# Side-chain changes in a nanobody directed at a PilZ domain-containing protein

The surface that the nanobody covers on its target, a PilZ domain-containing protein from Psychromonas, consists of β-strands and adjoining loops, where hydrophobic and polar side chains lie beside accessible backbone. All structures and binding outcomes described here are computed predictions, and none comes from an assay.

Target sequence: MKDKREFPPIHPIGYCILSREGATDLETWQSNILEITAQGASIQCPDNWPGIQNDNVRMTLILEGEDIELKLSGIIMHQQPGVLGINFLSLNLDSAAHLQRVIELDIAKKIKNNESINA

Starting nanobody sequence: QVQLQESGGGLVQAGGSLRLSCAASGRTSRIQTVGWFRQAPGKEREFVAAIFWKSGNTYDADSVKGRFAISRDNAKNTVYLQMNSLKPEDTAVYYCAARVENSISSNSEKYDYWGQGTQVTVSS

Modelled complex:
């Protein structure tokens, strides 16, 4: 087991289902995940995204091939063309454990792939 | 350049079931989400359910949750609405709609392509 401090960012294949809290109409977006860390995620910014920095969002992170689904709350930290950066808000114990497991599984896959390539 | 064609409507007794179909043709690679809306006489068009085309993730309006299920068959470019435990209040013209954005919205004005509608009548 690695030290419990900080893990490197992971780049899983998957998508994010995203909605803004407080919106008057139902609006939910789906976009590709770019990066996940213990503190947040970046996703491909949806076309015509109406949100701004400091908006509260709800997100579901879905990783292809793993049937892993993470339901999280977050805050928009920055927007750039093509990229939406989100910090996770308060994680309950189940979500935090789930996120840790996702990160550990991705790291383990990278180690296994390196062993296969070098063998 | 996308065409949507609904089918499967009709008359059914309360408590019964119907399955609506929405066949997409034309430039279907543009479609990112598909939804069903309904409009009863004298009322505004109401969101019913929608599906993200590629992922298959769905969202249902509260008024139909547990009774209706949206699904897709990508090989046939078709979306279905399975309607169970039908009530007279479900009587409406049901419309299939599609978006080129990868977003589901309850606002009908956000949808790019529409079918002609199919009548569902639920008798008591």

Residues are numbered sequentially along each chain, not by an antibody scheme. In the starting model, CDR3 residues N102, I104 and S106 form backbone hydrogen bonds with target Q30, T28 and L26, respectively. CDR2 covers target Y15, I17 and T28 to Q30, while binder F47 and Y59 rest against target L26. Each trial changes the baseline, meaning the best design so far.

(1) With S103H and I104V in CDR3, the binder is predicted to end up binding better. H103 retains the serine's hydrogen bond to target E27 and its contact with W29, and trades a bond to the T28 backbone for packing against E27. V104 keeps the backbone pairing with target T28 but packs against L26 instead of T28. The new packing may outweigh the loss of a salt bridge between binder R99 and target E27, although neither change can be credited alone. Both enter the baseline.

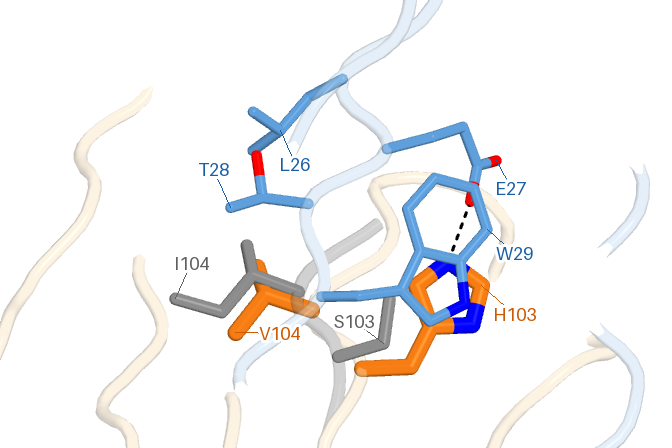
S103H and I104V beside target L26, E27, T28 and W29, with old side chains gray, new ones orange and target residues blue. These views use one predicted model apiece and draw its polar contacts as dashes; the text follows the consensus of the predictions, so the two can differ.

(2) The CDR3 pair N102S and S106R probably makes a far worse binder. In the baseline, these positions pair with the backbone of target Q30 and L26, and N102 also lies against Q30. The variant cannot be placed reliably on the target, so contacts do not reveal which change is responsible. Neither is kept.

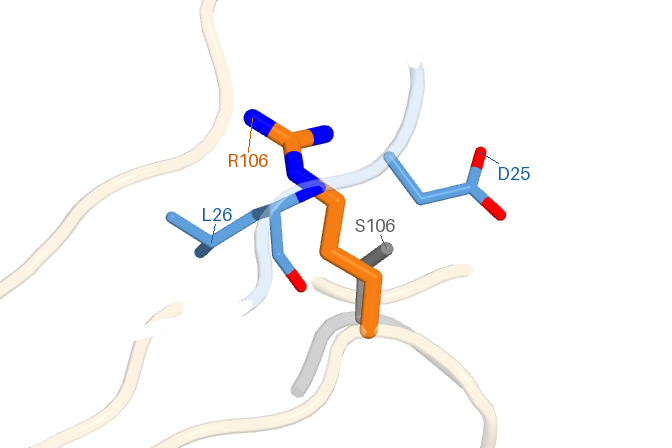
S106R near target D25 and L26, with the variant laid onto the earlier design's pose.

(3) The complex bearing F52Y in CDR2 is likely tighter than the baseline complex. Phenylalanine lies against target T28, W29 and Q30. Tyrosine packs against I17 and Q30 and adds hydrogen bonds to T28 and to the backbone of T28 and W29. Its hydroxyl appears to satisfy polar groups on the strand while the ring continues to supply packing. Y52 is carried forward.

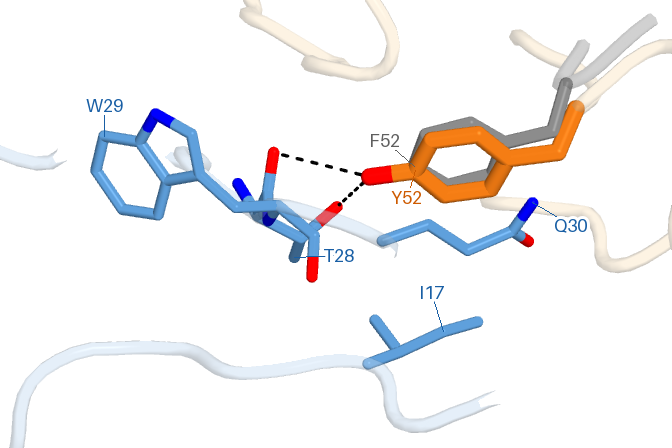
F52Y with target I17, T28, W29 and Q30.

(4) Following Y52S, the target is expected to be bound far more weakly than by the baseline. No dependable binding geometry emerges. Serine retains a hydroxyl, but is presumably too short to reach the backbone of target T28 and W29 or to replace the ring against I17 and Q30. Tyrosine stays.

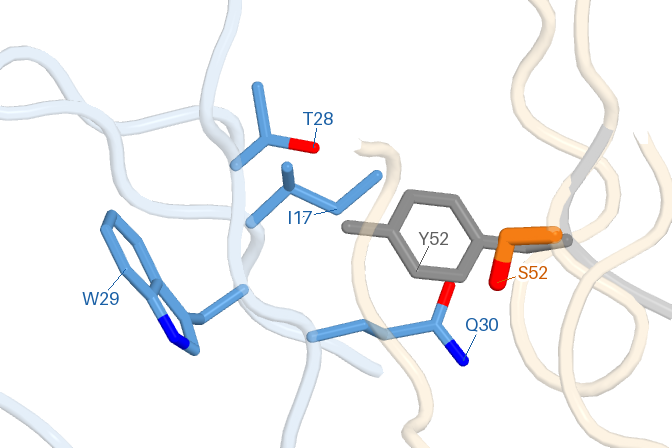
Y52S superimposed on the earlier design's pose, with target I17, T28, W29 and Q30.

(5) Against the baseline, N102D in CDR3 likely loses heavily on binding. Asparagine packs against target Q30 and pairs with its backbone, whereas the aspartate variant has no trustworthy placement. Because the side chains are similar in size, the added charge or the missing amide donor is the more plausible cause. N102 is retained.

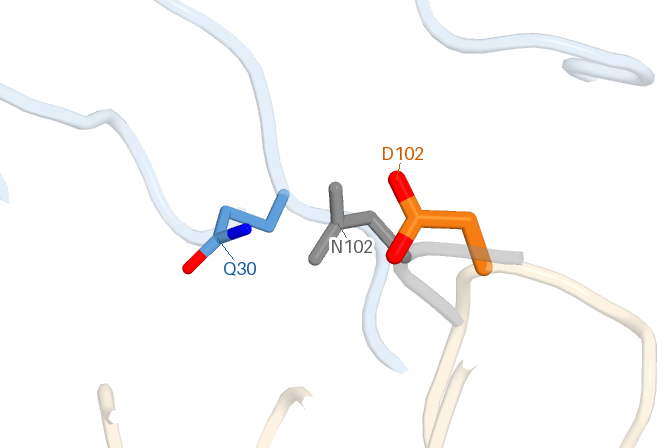
N102D beside target Q30.

(6) S106G in CDR3 weakens predicted affinity for the target. Both residues make the same backbone hydrogen bond with target L26, so the contacts do not explain the difference. Glycine may make this end of the paired segment more flexible and costlier to order. The baseline keeps serine.

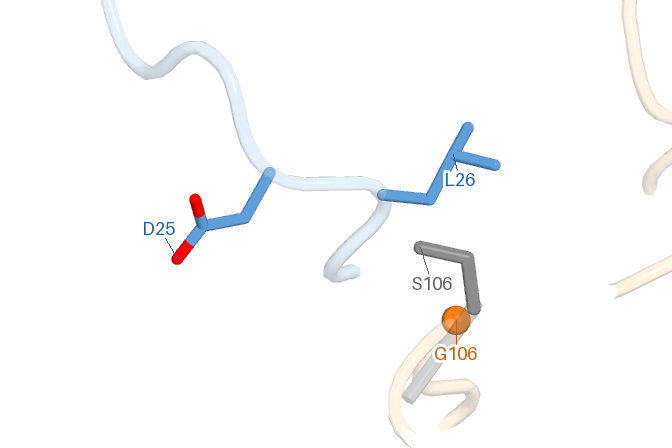
S106G with target D25 and L26.

(7) As for S55D in CDR2, the binder ends up binding far worse in the prediction. Serine sits against target Y15 and hydrogen-bonds to Q30, while the variant's position on the target is uncertain. A larger, charged group may be hard to accommodate between these residues, and the change is discarded.

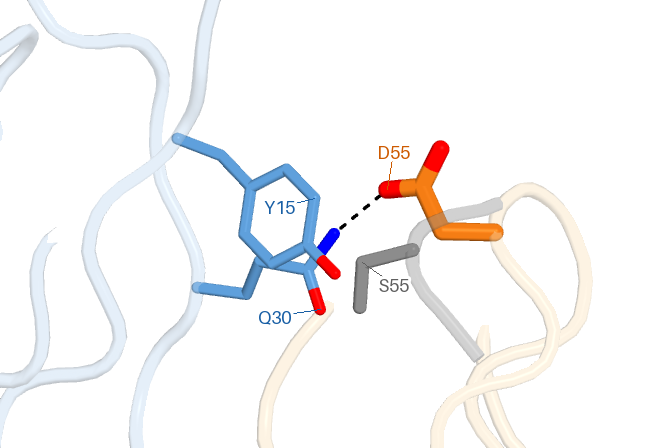
S55D with target Y15 and Q30.

(8) S55N probably gives a much poorer binder. No reliable complex shows what becomes of the serine's contacts with target Y15 and Q30. Since asparagine is neutral, charge alone cannot account for both results at this position, and limited space is the simpler inference. S55 remains.

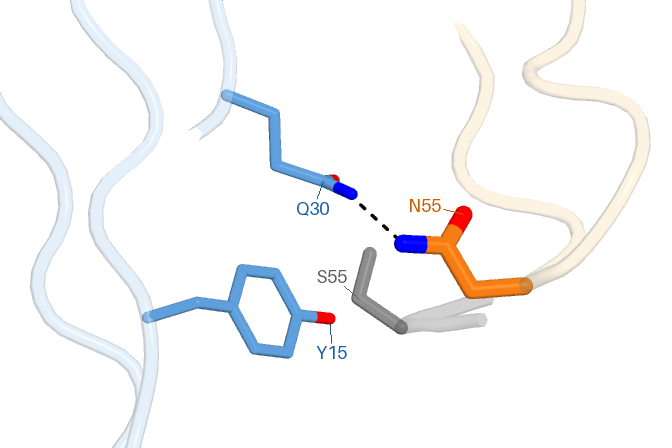
S55N with target Y15 and Q30.

(9) With Y52Q in CDR2 and N102L in CDR3, the complex is likely far looser than with the baseline. The changes remove the ring that meets target I17 and Q30 and the amide that lies against Q30, and the resulting arrangement is unresolved. Either loss could be responsible, and neither change is adopted.

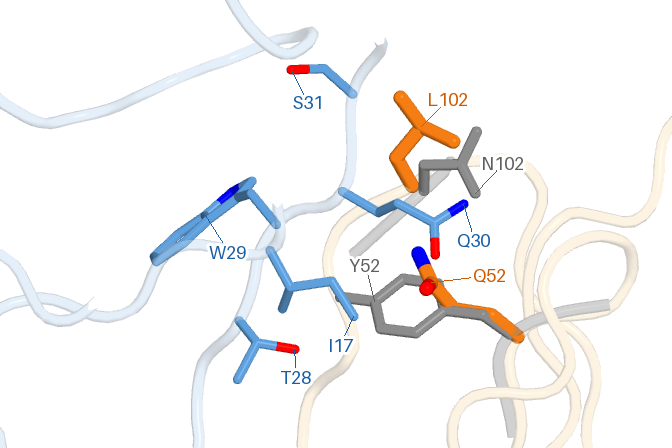
Y52Q and N102L laid onto the earlier design's pose, with target I17, T28, W29, Q30 and S31.

(10) After S105T in CDR3, the target is expected to be bound less well. Threonine preserves the serine's hydrogen bond to target E27, leaving no evident cause among the contacts. Its extra methyl group might crowd the site or disturb the loop's conformation. The baseline is unchanged.

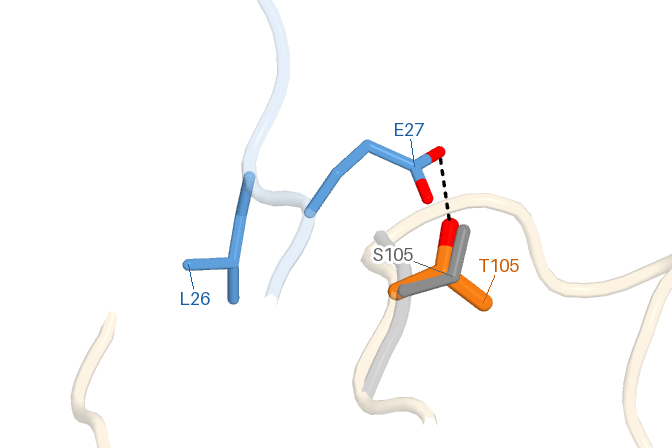
S105T beside target L26 and E27.

(11) Compared with the baseline, Y52R likely loses on binding by a wide margin. The tyrosine's network with target I17 and T28 to Q30 gives way to a model with no credible docking. Arginine offers length and hydrogen-bond donors, but a flexible, charged chain seems a poor substitute for an aromatic ring here. Y52 is kept.

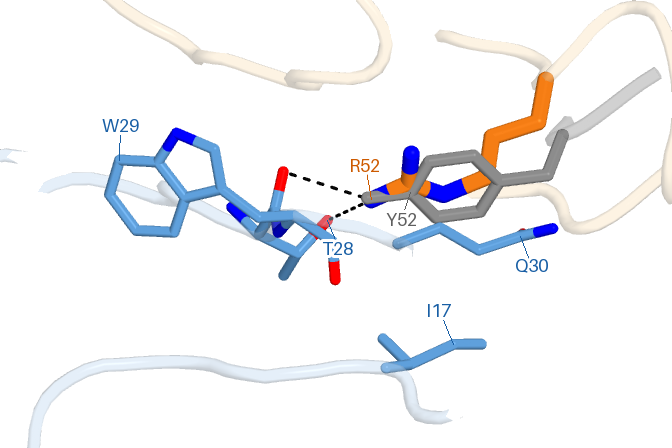
Y52R with target I17, T28, W29 and Q30.

(12) Together, V104L and S105R in CDR3 lower the computed affinity. Leucine preserves the valine's contact with target L26 and backbone bond with T28, while arginine replaces the serine's hydrogen bond to E27 with packing and a salt bridge. Binder H103 also gains contacts with target E27 and W29, as does binder S106 with target L26. These gains do not explain the outcome, though the larger side chains may carry a cost in strain or ordering. Both changes are dropped.

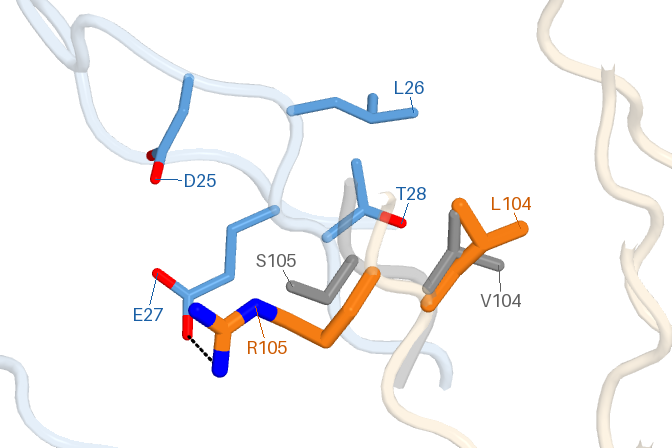
V104L and S105R with target D25, L26, E27 and T28.

(13) With N57G in CDR2, the binder is predicted to bind far worse. In the current baseline, asparagine lies against target I17 and I62 and hydrogen-bonds to E69. Glycine makes no lasting contact, and binder V104 also loses its packing against target L26. Removing the side chain probably uncovers the isoleucines and may loosen the loop. The change is not kept.

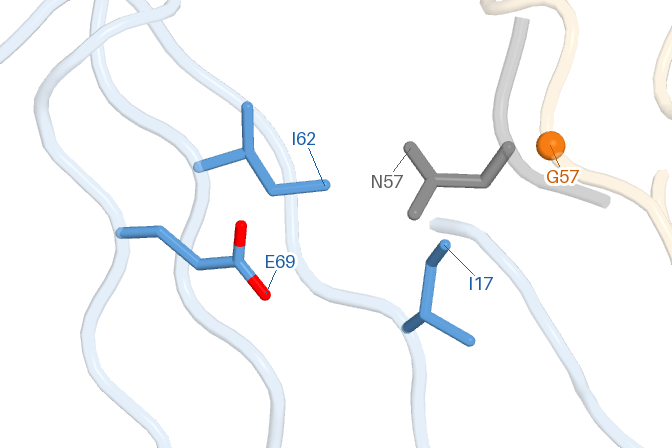
N57G with target I17, I62 and E69.

(14) N57V probably yields a better binder. Valine maintains the packing against target I17 and I62 but gives up the hydrogen bond to E69. Taken with the glycine result, this suggests that covering the hydrophobic patch matters more than the polar bond, and that a nonpolar side chain suits it better. V57 joins the baseline.

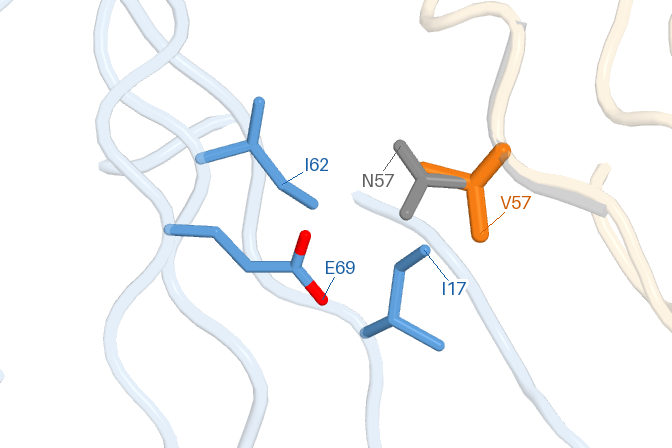
N57V with target I17, I62 and E69.

(15) The complex bearing R30S in CDR1 is likely about as tight as the baseline complex. Neither arginine nor serine at this binder position touches the target consistently, which fits a neutral outcome. The baseline retains R30.

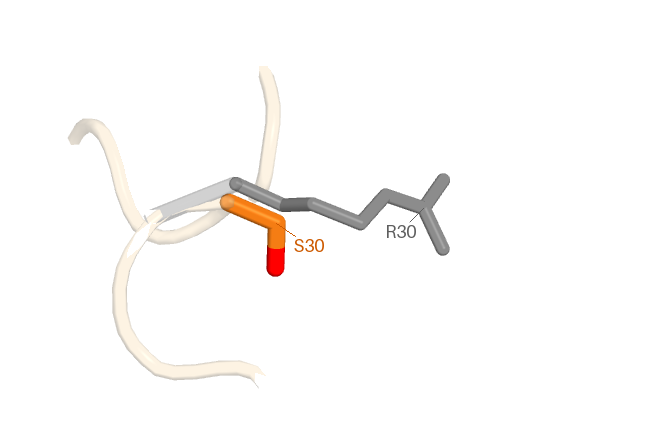
R30S in the binder, with no target residue close enough to be drawn.

The best design overall is that of trial 14, which carries F52Y, N57V, S103H and I104V. It is predicted to bind far better than the starting nanobody, and its interface is modelled with confidence.

Final nanobody sequence: QVQLQESGGGLVQAGGSLRLSCAASGRTSRIQTVGWFRQAPGKEREFVAAIYWKSGVTYDADSVKGRFAISRDNAKNTVYLQMNSLKPEDTAVYYCAARVENHVSSNSEKYDYWGQGTQVTVSS

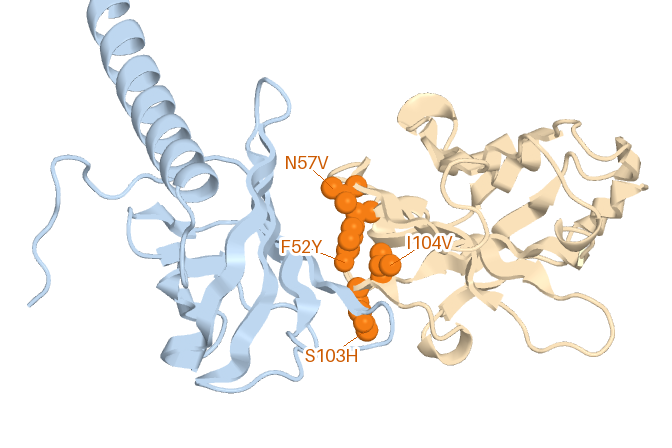
The whole final complex, with the target pale blue, the binder pale orange and side chains that differ from the start as orange spheres.

The predictions favor a binder whose CDR3 positions 102, 104 and 106 pair with the backbone of target Q30, T28 and L26. Among the residues tried, they prefer neutral asparagine at 102, histidine and valine together at 103 and 104, and serine at both 105 and 106, with H103 and S105 hydrogen-bonding to target E27. In CDR2 they favor an aromatic ring with a hydroxyl at 52, a small serine at 55 beside target Y15 and Q30, and a compact hydrophobic side chain at 57 over target I17 and I62. Binder F47, K54, Y59 and E101 also make contact, but their preferences are untested.

The predictions argue against removing the ring at binder position 52, enlarging 55, placing aspartate at 102, or introducing glycine at 57 or 106. They also disfavor added bulk around 104 and 105, even when it brings a salt bridge to target E27.